Side-chain changes in a nanobody directed at a Chryseobacterium DUF6966 protein

The site on this target, a DUF6966 domain-containing protein from Chryseobacterium, poses a mixed chemical problem. Its helices place nonpolar side chains among charged and polar ones, and a glycine-rich loop offers mostly backbone. A binder has to cover the nonpolar surface without leaving the neighbouring polar groups buried and unpaired.

Target sequence: MTIKDYCLQISKLLEKADYEKSKVFIQLGNLYVTHKEEALSIIKKMYGGMGSFNDLVLYKDGKVDIEANEKLSVLREDLYKAVLSEIIKLRC

Starting binder, a nanobody (VHH) of 116 residues: QVQLVESGGGLVQPGGRLRLSCAASGFTSFPFLRQWYRQSPGTERELVAAINLIDGSTDYGDSVKGRFTISRDNAKTTVYLEMNSLKPEDTATYYCSAETLLGSYWGRGTQVTVSS

Co-folded model of the target and the binder:
Amino acid sequence: MTIKDYCLQISKLLEKADYEKSKVFIQLGNLYVTHKEEALSIIKKMYGGMGSFNDLVLYKDGKVDIEANEKLSVLREDLYKAVLSEIIKLRC
Amino acid sequence: QVQLVESGGGLVQPGGRLRLSCAASGFTSFPFLRQWYRQSPGTERELVAAINLIDGSTDYGDSVKGRFTISRDNAKTTVYLEMNSLKPEDTATYYCSAETLLGSYWGRGTQVTVSS
Repeated sequence: MTIKDYCLQISKLLEKADYEKSKVFIQLGNLYVTHKEEALSIIKKMYGGMGSFNDLVLYKDGKVDIEANEKLSVLREDLYKAVLSEIIKLRC
Repeated sequence: QVQLVESGGGLVQPGGRLRLSCAASGFTSFPFLRQWYRQSPGTERELVAAINLIDGSTDYGDSVKGRFTISRDNAKTTVYLEMNSLKPEDTATYYCSAETLLGSYWGRGTQVTVSS
């Protein structure tokens, strides 16, 4: 899957969970198509310390949505790996 | 720790201009939406301008369209508000704000006074 594909899948997952900022990933996917290096840099900066994308937890009816968070955990990790792989390729 | 620091406020005559700056530091996640709000005593805080740092799109309050311009530096850490053709009704405390995926953050504000 491409980085745009990961962004779209994350956006759909966040939208289903009614997360108000789900469109950010649509915007990141579009940026990747037009300005690849800038998009990679921004996406990488969304991961990191406290309060980052790593800490996002999805809820359903006031409770932690286990299934949605399992899907998010996989997509979030795979997107990060894809971003790092592309950054390395650009340095070479 | 997260900081948003406004600067550039002051006293100016009607028809004058000012440039506000908002420097962002200490963020652990990218603050993709940057905004300027203003508030006069006894009023609700109102949106003045917004910029989305991902796609570069902007939005403006109706009362400032055509007179104010939001922009950013190349590093996308500092956001500016260029204010032209200032009017007495623009007198307010101007606040910058930033949004990450998980939170909203505010500066302490800078005073802009437009008076003859």

All structures and outcomes here are computational predictions, untested by experiment. Residues are numbered sequentially along each chain, without an antibody numbering scheme. Every change is made in the binder, and each mutant is built from and compared with the working design, meaning the best design so far.

1. The first mutant changes F to M at position 32 in CDR1, where the phenyl ring rests against target K21 and V24. When introduced into this binder, the change is predicted to impair binding severely, and it is dropped. No reliable bound pose emerges. Methionine is also nonpolar, so the loss suggests that the flat, rigid shape of the ring matters here.

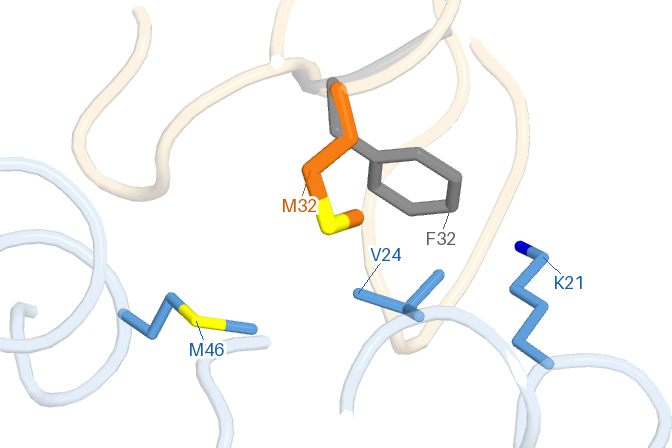
Close-up of F to M at position 32, with the old side chain in gray, the new one in orange and target K21, V24 and M46 in blue. In every panel, a dashed line is a polar contact in that particular model; the text goes by what most predictions agree on, which may be fewer bonds.

2. This mutant changes T to V at position 100 in CDR3, whose backbone hydrogen-bonds to target K21. If valine is engineered in, the target is expected to find the binder an essentially unchanged partner, so threonine stays. The hydrogen bond persists, although binder T28 loses its packing against target G49. Replacing a hydroxyl with a methyl probably matters little because this residue engages through its main chain.

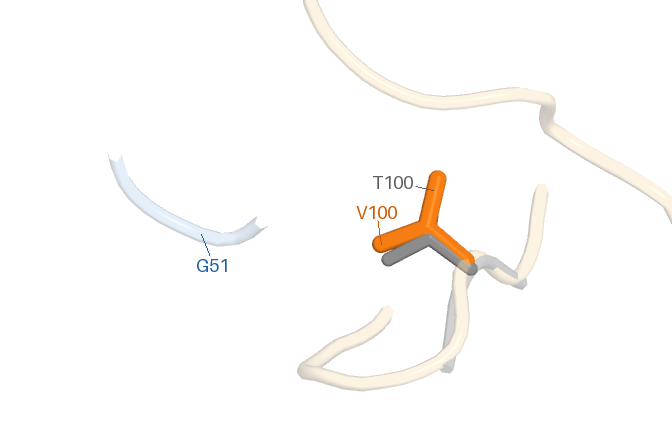
Close-up of T to V at position 100, with target G51.

3. Two changes come together: L to V at position 53 in CDR2 and L to I at position 101 in CDR3. Binder L53 grazes target E38 and I42, while binder L101 sits against target V24, F25, M46 and F53 and hydrogen-bonds through its backbone to target Y19. The prediction flags this mutant as probably looser than the working design, and neither change is kept. Binder V53 brushes only target E38. Binder I101 keeps the hydrogen bond but trades target V24 for Y19 and K21, and binder T28 leaves target G49. Branching nearer the backbone may spoil the fit at either position, but this mutant cannot separate the two.

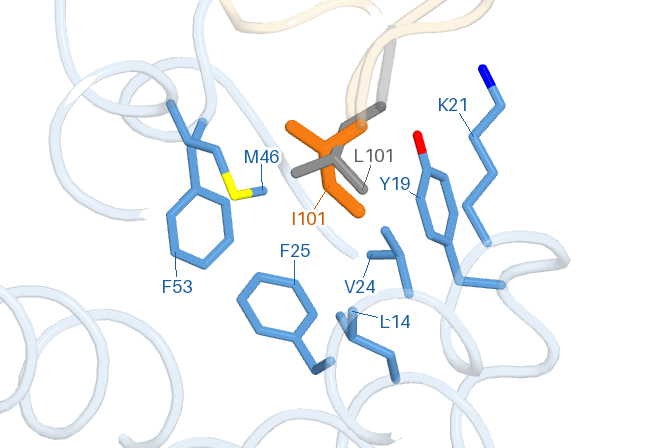
Close-up of L to I at position 101, with target Y19, K21, V24, F25, M46 and F53.

4. The change is I to Y at position 54 in CDR2, where isoleucine lies against target Q27, L28 and L31. Of the two, the working design and the mutant, the better predicted binder is the working design by a wide margin, and it is retained. The mutant cannot be placed on the target with confidence. A long, rigid phenol plausibly fits this helical surface less well than a compact aliphatic group.

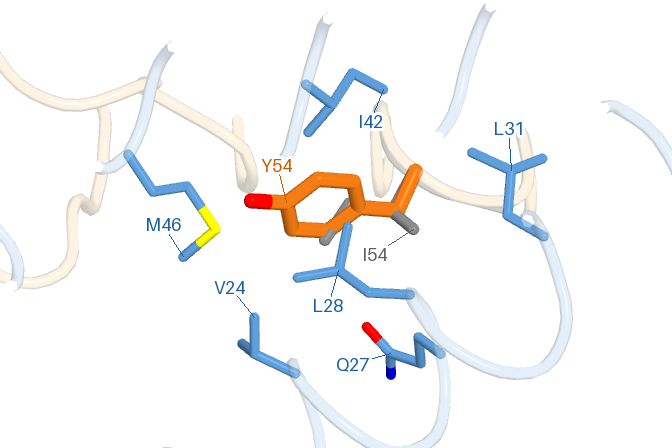
Close-up of I to Y at position 54, laid onto the working design's pose, with target Q27, L28 and L31.

5. This mutant changes F to Q at position 30 in CDR1. The phenylalanine contacts target I42 and K45 and shares a backbone-to-backbone hydrogen bond with that lysine. The change seems to hurt predicted binding badly and is discarded. The modelled complex is too uncertain to give contacts. A polar amide is probably a poor cover for an isoleucine and the hydrocarbon stem of a lysine.

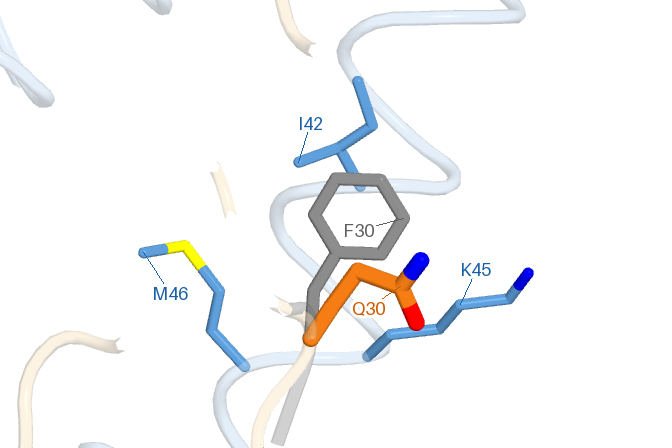
Close-up of F to Q at position 30, with target I42, K45 and M46.

6. Next is F to W at position 32, replacing the ring that meets target K21 and V24. It seems from the prediction that this mutant binds far less strongly than the working design, which stands. No dependable pose is found. Aromatic character alone is apparently insufficient, and the fused rings of tryptophan may need more room than the position offers.

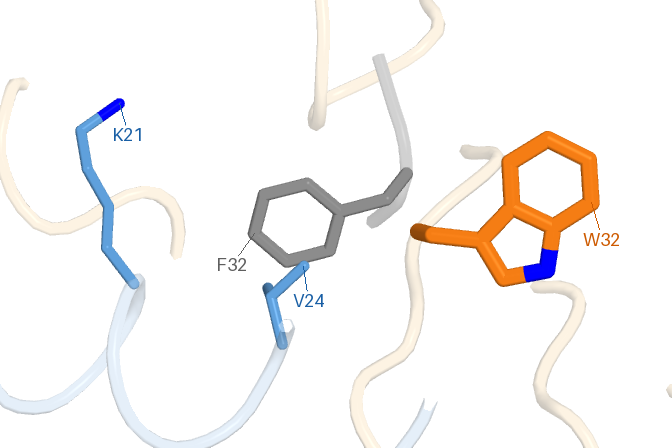
Close-up of F to W at position 32, with target K21 and V24.

7. This mutant combines L to V at position 101 with G to Y at position 103, both in CDR3. The leucine contacts target V24, F25, M46 and F53, and the glycine just reaches target K21. When introduced together, the changes impair modelled binding, and both are dropped. Binder V101 keeps its backbone bond to target Y19 and its packing with target M46 and F53, but loses V24 and F25. Binder Y103 lies against target G51. The shorter valine probably underfills the nonpolar patch, although the tyrosine may share responsibility.

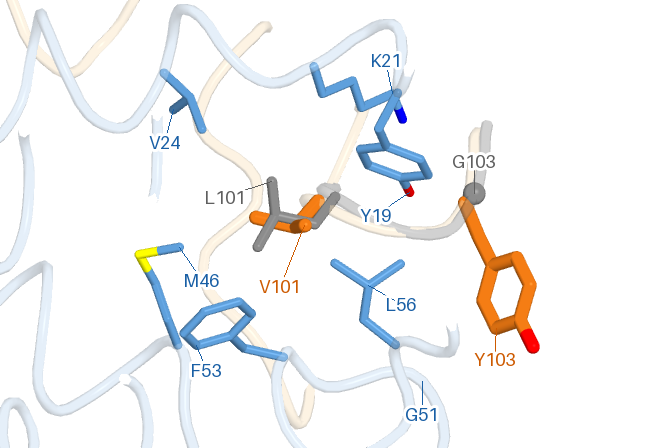
Close-up of L to V at position 101 and G to Y at position 103, with target Y19, K21, V24, M46, G51 and F53.

8. The changes are T to V at position 28 in CDR1 and N to L at position 52 in CDR2. The threonine rests on target G49 and hydrogen-bonds to the backbone of target M50, while the asparagine hydrogen-bonds to target Q27. If both changes are engineered in, the target is expected to find the binder a much looser partner, so neither is adopted. The bound arrangement is uncertain. Both new side chains are unable to hydrogen-bond, and either loss could account for the result.

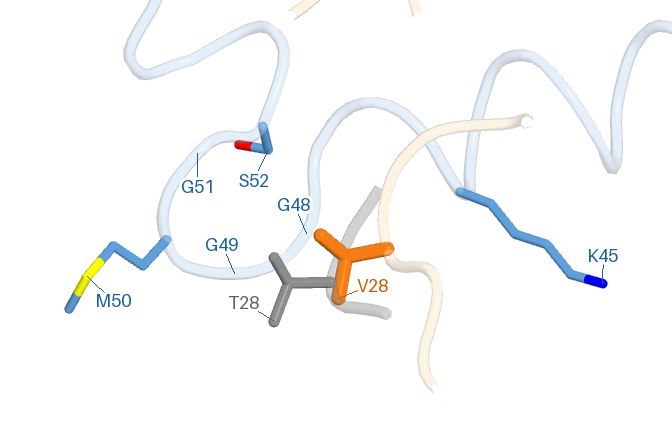
Close-up of T to V at position 28, with target G48, G49, M50 and G51.

9. This mutant changes L to I at position 53, which lightly touches target E38 and I42. The prediction flags it as probably far looser than the working design, and leucine stays. Binder I53 skims only target E38. Elsewhere, binder T28 loses its packing with target G49, binder S29 its hydrogen bond to target M46, and binder E99 its salt bridge with target K21. The small local difference does not explain so large an effect, but the scattered losses suggest that the leucine helps position the binding loops.

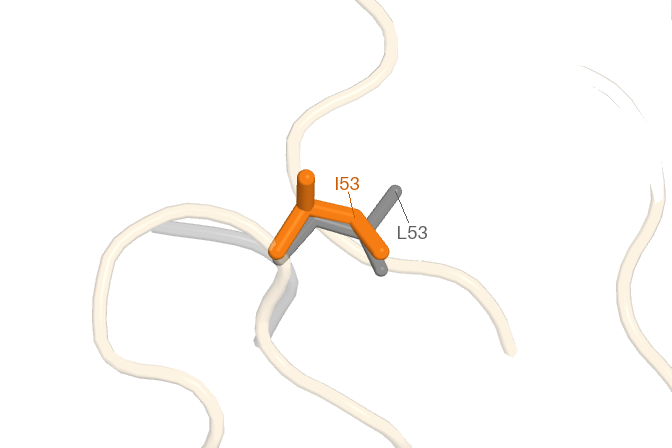
Close-up of L to I at position 53, with no target residue near enough to be drawn.

10. The change is L to W at position 101, where leucine nestles among target V24, F25, M46 and F53. Of the two designs, the better predicted binder is by far the working design, which is kept. The mutant yields no trustworthy pose. The indole is probably too bulky, and together with the isoleucine and valine mutants this suggests a patch matched to the size and branching of leucine.

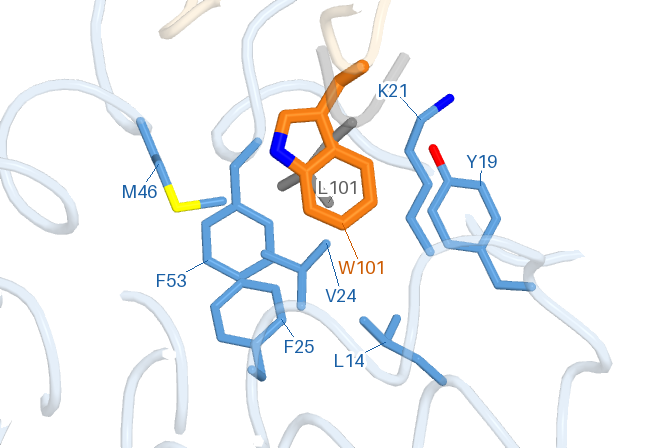
Close-up of L to W at position 101, with target Y19, V24, F25, M46 and F53.

11. This mutant changes I to H at position 54, opposite target Q27, L28 and L31. The change seems to hurt computed binding greatly and is not carried forward. No convincing complex is obtained. Histidine is smaller than tyrosine, but its flat, polar ring is probably still a poor match for the target's leucines.

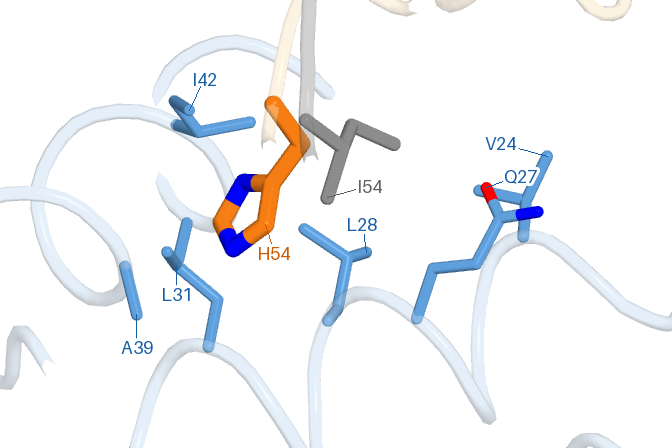
Close-up of I to H at position 54, laid onto the working design's pose, with target Q27, L28, L31 and I42.

12. The next change, I to N at position 54, replaces the same contact with target Q27, L28 and L31. It seems that the modelled mutant binds much less strongly than the working design, so isoleucine remains. The mutant's placement is unreliable. Asparagine is no bulkier than isoleucine, which points to lost nonpolar contact as the likely cost.

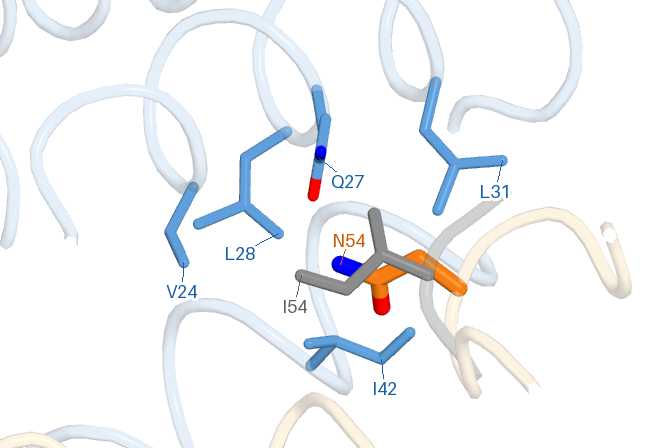
Close-up of I to N at position 54, laid onto the working design's pose, with target V24, Q27, L28 and L31.

13. This mutant changes I to F at position 54, again where the binder meets target Q27, L28 and L31. When introduced, phenylalanine is predicted to impair binding sharply, and it is set aside. No pose is secure enough to interpret. Since this ring is nonpolar, hydrophobicity alone appears insufficient, and the position probably also needs a compact, branched shape.

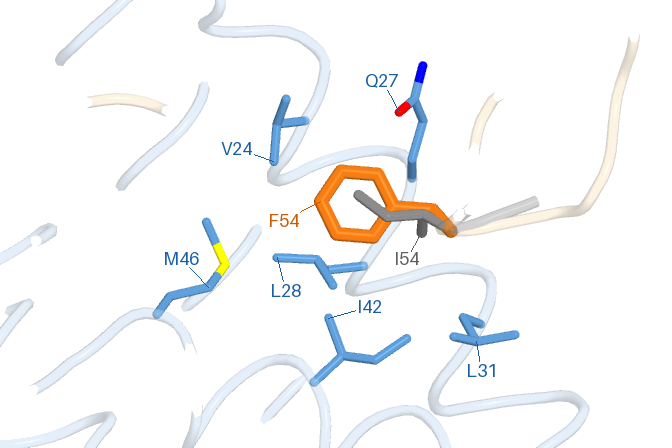
Close-up of I to F at position 54, laid onto the working design's pose, with target Q27, L28, L31 and M46.

14. The change is D to N at position 55 in CDR2, where the aspartate makes only glancing contact with target Q27. If asparagine is engineered in, the target is expected to find the binder a tighter partner, and this mutant becomes the working design. Binder N55 touches target Q27 just as lightly, so the contacts do not explain the gain. One possibility is that it removes an unpaired charge at the rim while preserving a side-chain shape that suits the loop.

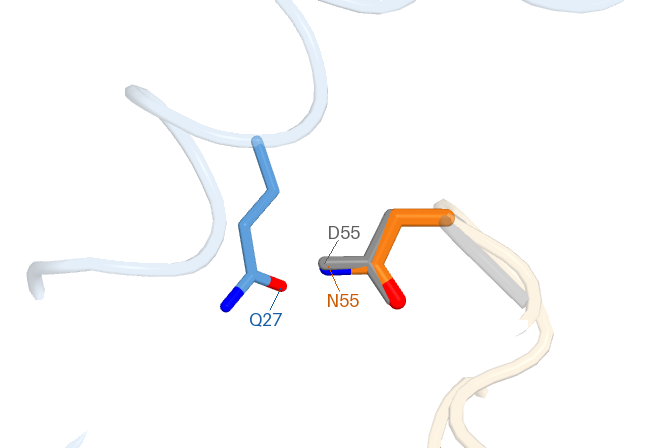
Close-up of D to N at position 55, with target Q27.

15. This mutant changes N to I at position 52, whose amide hydrogen-bonds to target Q27. The prediction flags it as probably much looser than the working design, and it is rejected. The binder has no well-defined position on the target. Isoleucine cannot replace the hydrogen bond, a likely cause that also fits the earlier double mutant with leucine here.

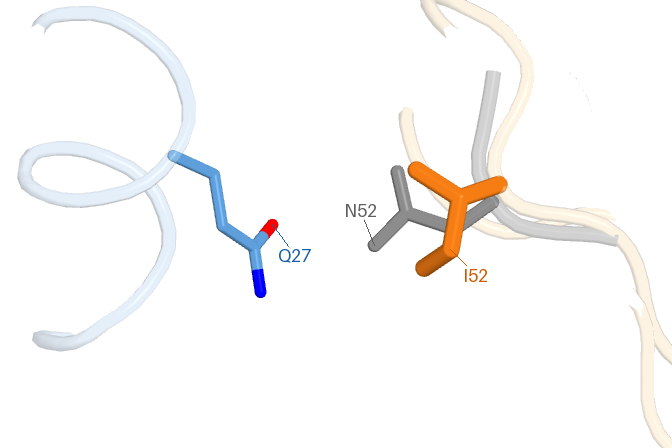
Close-up of N to I at position 52, laid onto the working design's pose, with target Q27.

16. This mutant pairs F to Y at position 32 with G to R at position 103. The phenylalanine lies against target K21 and V24, and the glycine grazes target K21. Of the two designs, the better predicted binder is the mutant, and both changes enter the working design. Binder Y32 packs against target V24 but no longer K21, binder R103 brushes target K21, M50 and G51, and binder L101 gains packing with target Y19. Unlike methionine and tryptophan, tyrosine preserves the single six-membered ring, which may be why it is accommodated. Neither change can be credited alone.

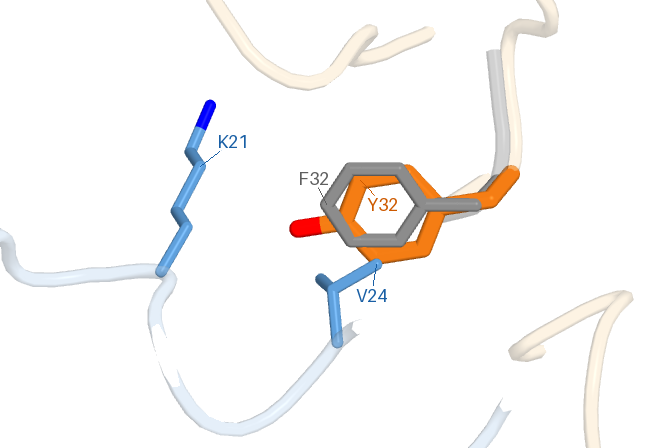
Close-up of F to Y at position 32, with target K21 and V24.

17. The change is L to N at position 102 in CDR3, where leucine covers target G51, D55 and L56. It seems to hurt predicted binding, and leucine is retained. Of those partners, binder N102 keeps only target G51. New hydrogen bonds join binder T100 to the backbone of target G51 and the backbone of binder L101 to target K21, while binder T28 loses target G49. The added polar contacts apparently do not repay the lost packing.

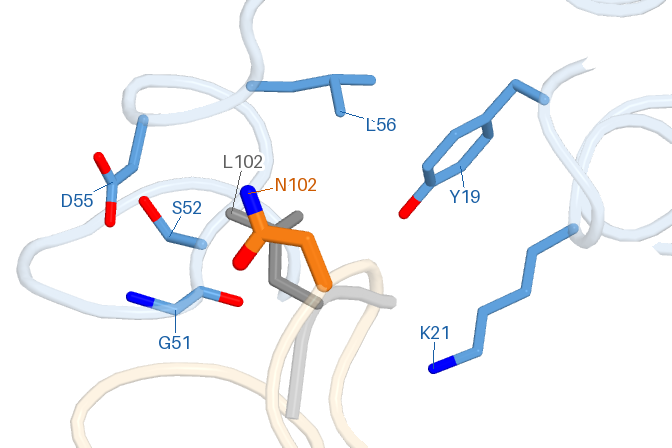
Close-up of L to N at position 102, with target G51, S52, D55 and L56.

18. This mutant changes N to T at position 55, which is in marginal contact with target Q27. It seems from the prediction that the mutant binds far less strongly than the working design, so asparagine stays. Binder T55 packs more closely with target Q27, and the backbone of binder L101 gains a hydrogen bond to target K21, so the contacts do not account for the decline. Being uncharged is apparently not enough, and the branched threonine may strain a loop conformation that asparagine allows.

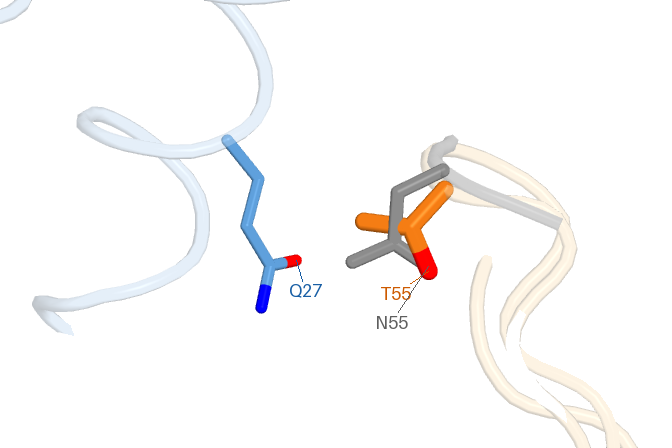
Close-up of N to T at position 55, with target Q27.

19. The change is S to D at position 29 in CDR1, where serine hydrogen-bonds to the backbone of target M46 and rests against target S52. When introduced into this binder, it is predicted to improve binding, and it is kept. Binder D29 packs against target M46 and S52 and hydrogen-bonds to the backbone of target F53. Binder T28 shifts its packing from target G49 to G48 and gains a backbone-to-backbone bond there. Binder F30 loses its backbone bond with target K45, and binder L101 exchanges packing with target M46 for K21. A carboxylate is a good acceptor for a backbone NH, which may seat CDR1 better along the glycine-rich loop.

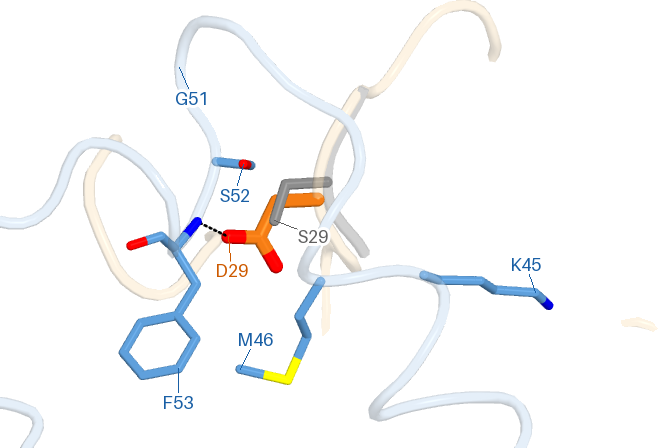
Close-up of S to D at position 29, with target K45, M46, G51, S52 and F53.

The best design overall carries S to D at position 29, F to Y at position 32, D to N at position 55 and G to R at position 103. It is predicted to bind far better than the starting design, and its interface is modelled with confidence.

Final sequence: QVQLVESGGGLVQPGGRLRLSCAASGFTDFPYLRQWYRQSPGTERELVAAINLINGSTDYGDSVKGRFTISRDNAKTTVYLEMNSLKPEDTATYYCSAETLLRSYWGRGTQVTVSS

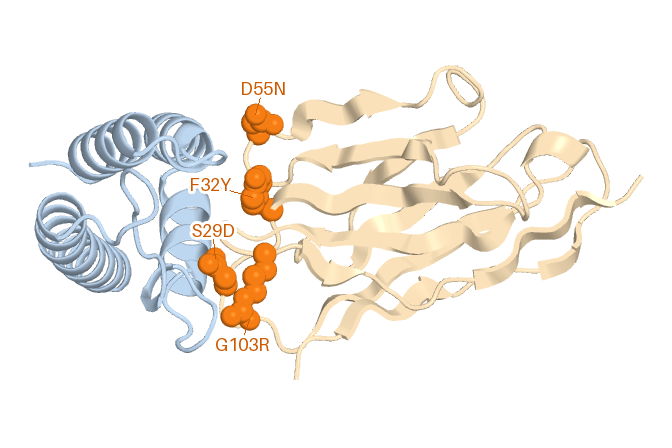
The whole final complex, with the target in pale blue, the binder in pale orange and the side chains that differ from the start as orange spheres.

Against this target, the predictions favor closely fitted nonpolar side chains. Binder L101 covers target Y19, K21, V24, F25 and F53, and binder I54 meets target Q27, L28 and L31. Binder F30 lies over target I42 and K45, while binder L102 reaches target S52, D55 and L56. Binder position 32 suits a single six-membered ring, phenylalanine or tyrosine, against target V24.

Around this packing, the predictions favor specific polar groups: aspartate at binder position 29 for the backbone of target F53, and asparagine at positions 52 and 55 near target Q27. Binder T28 hydrogen-bonds to the glycine-rich loop and binder R103 sits at the edge, but neither is tested alone. Salt bridges from binder framework K76 to target E38 and from binder E99 to target K21 are present in the final design, though their contribution is untested. Binder position 100 acts through its backbone and accepts threonine or valine.

The predictions argue against rings or polar groups at binder position 54, tryptophan at 32 or 101, methionine at 32, amides at 30 or 102, and aliphatic side chains at 52. They also disfavor branching next to the backbone at 53 and 55, and possibly at 101. Positions 53 and 55 hardly touch the target, yet predicted binding is very sensitive to both, so light contact does not mean that a position is free to vary.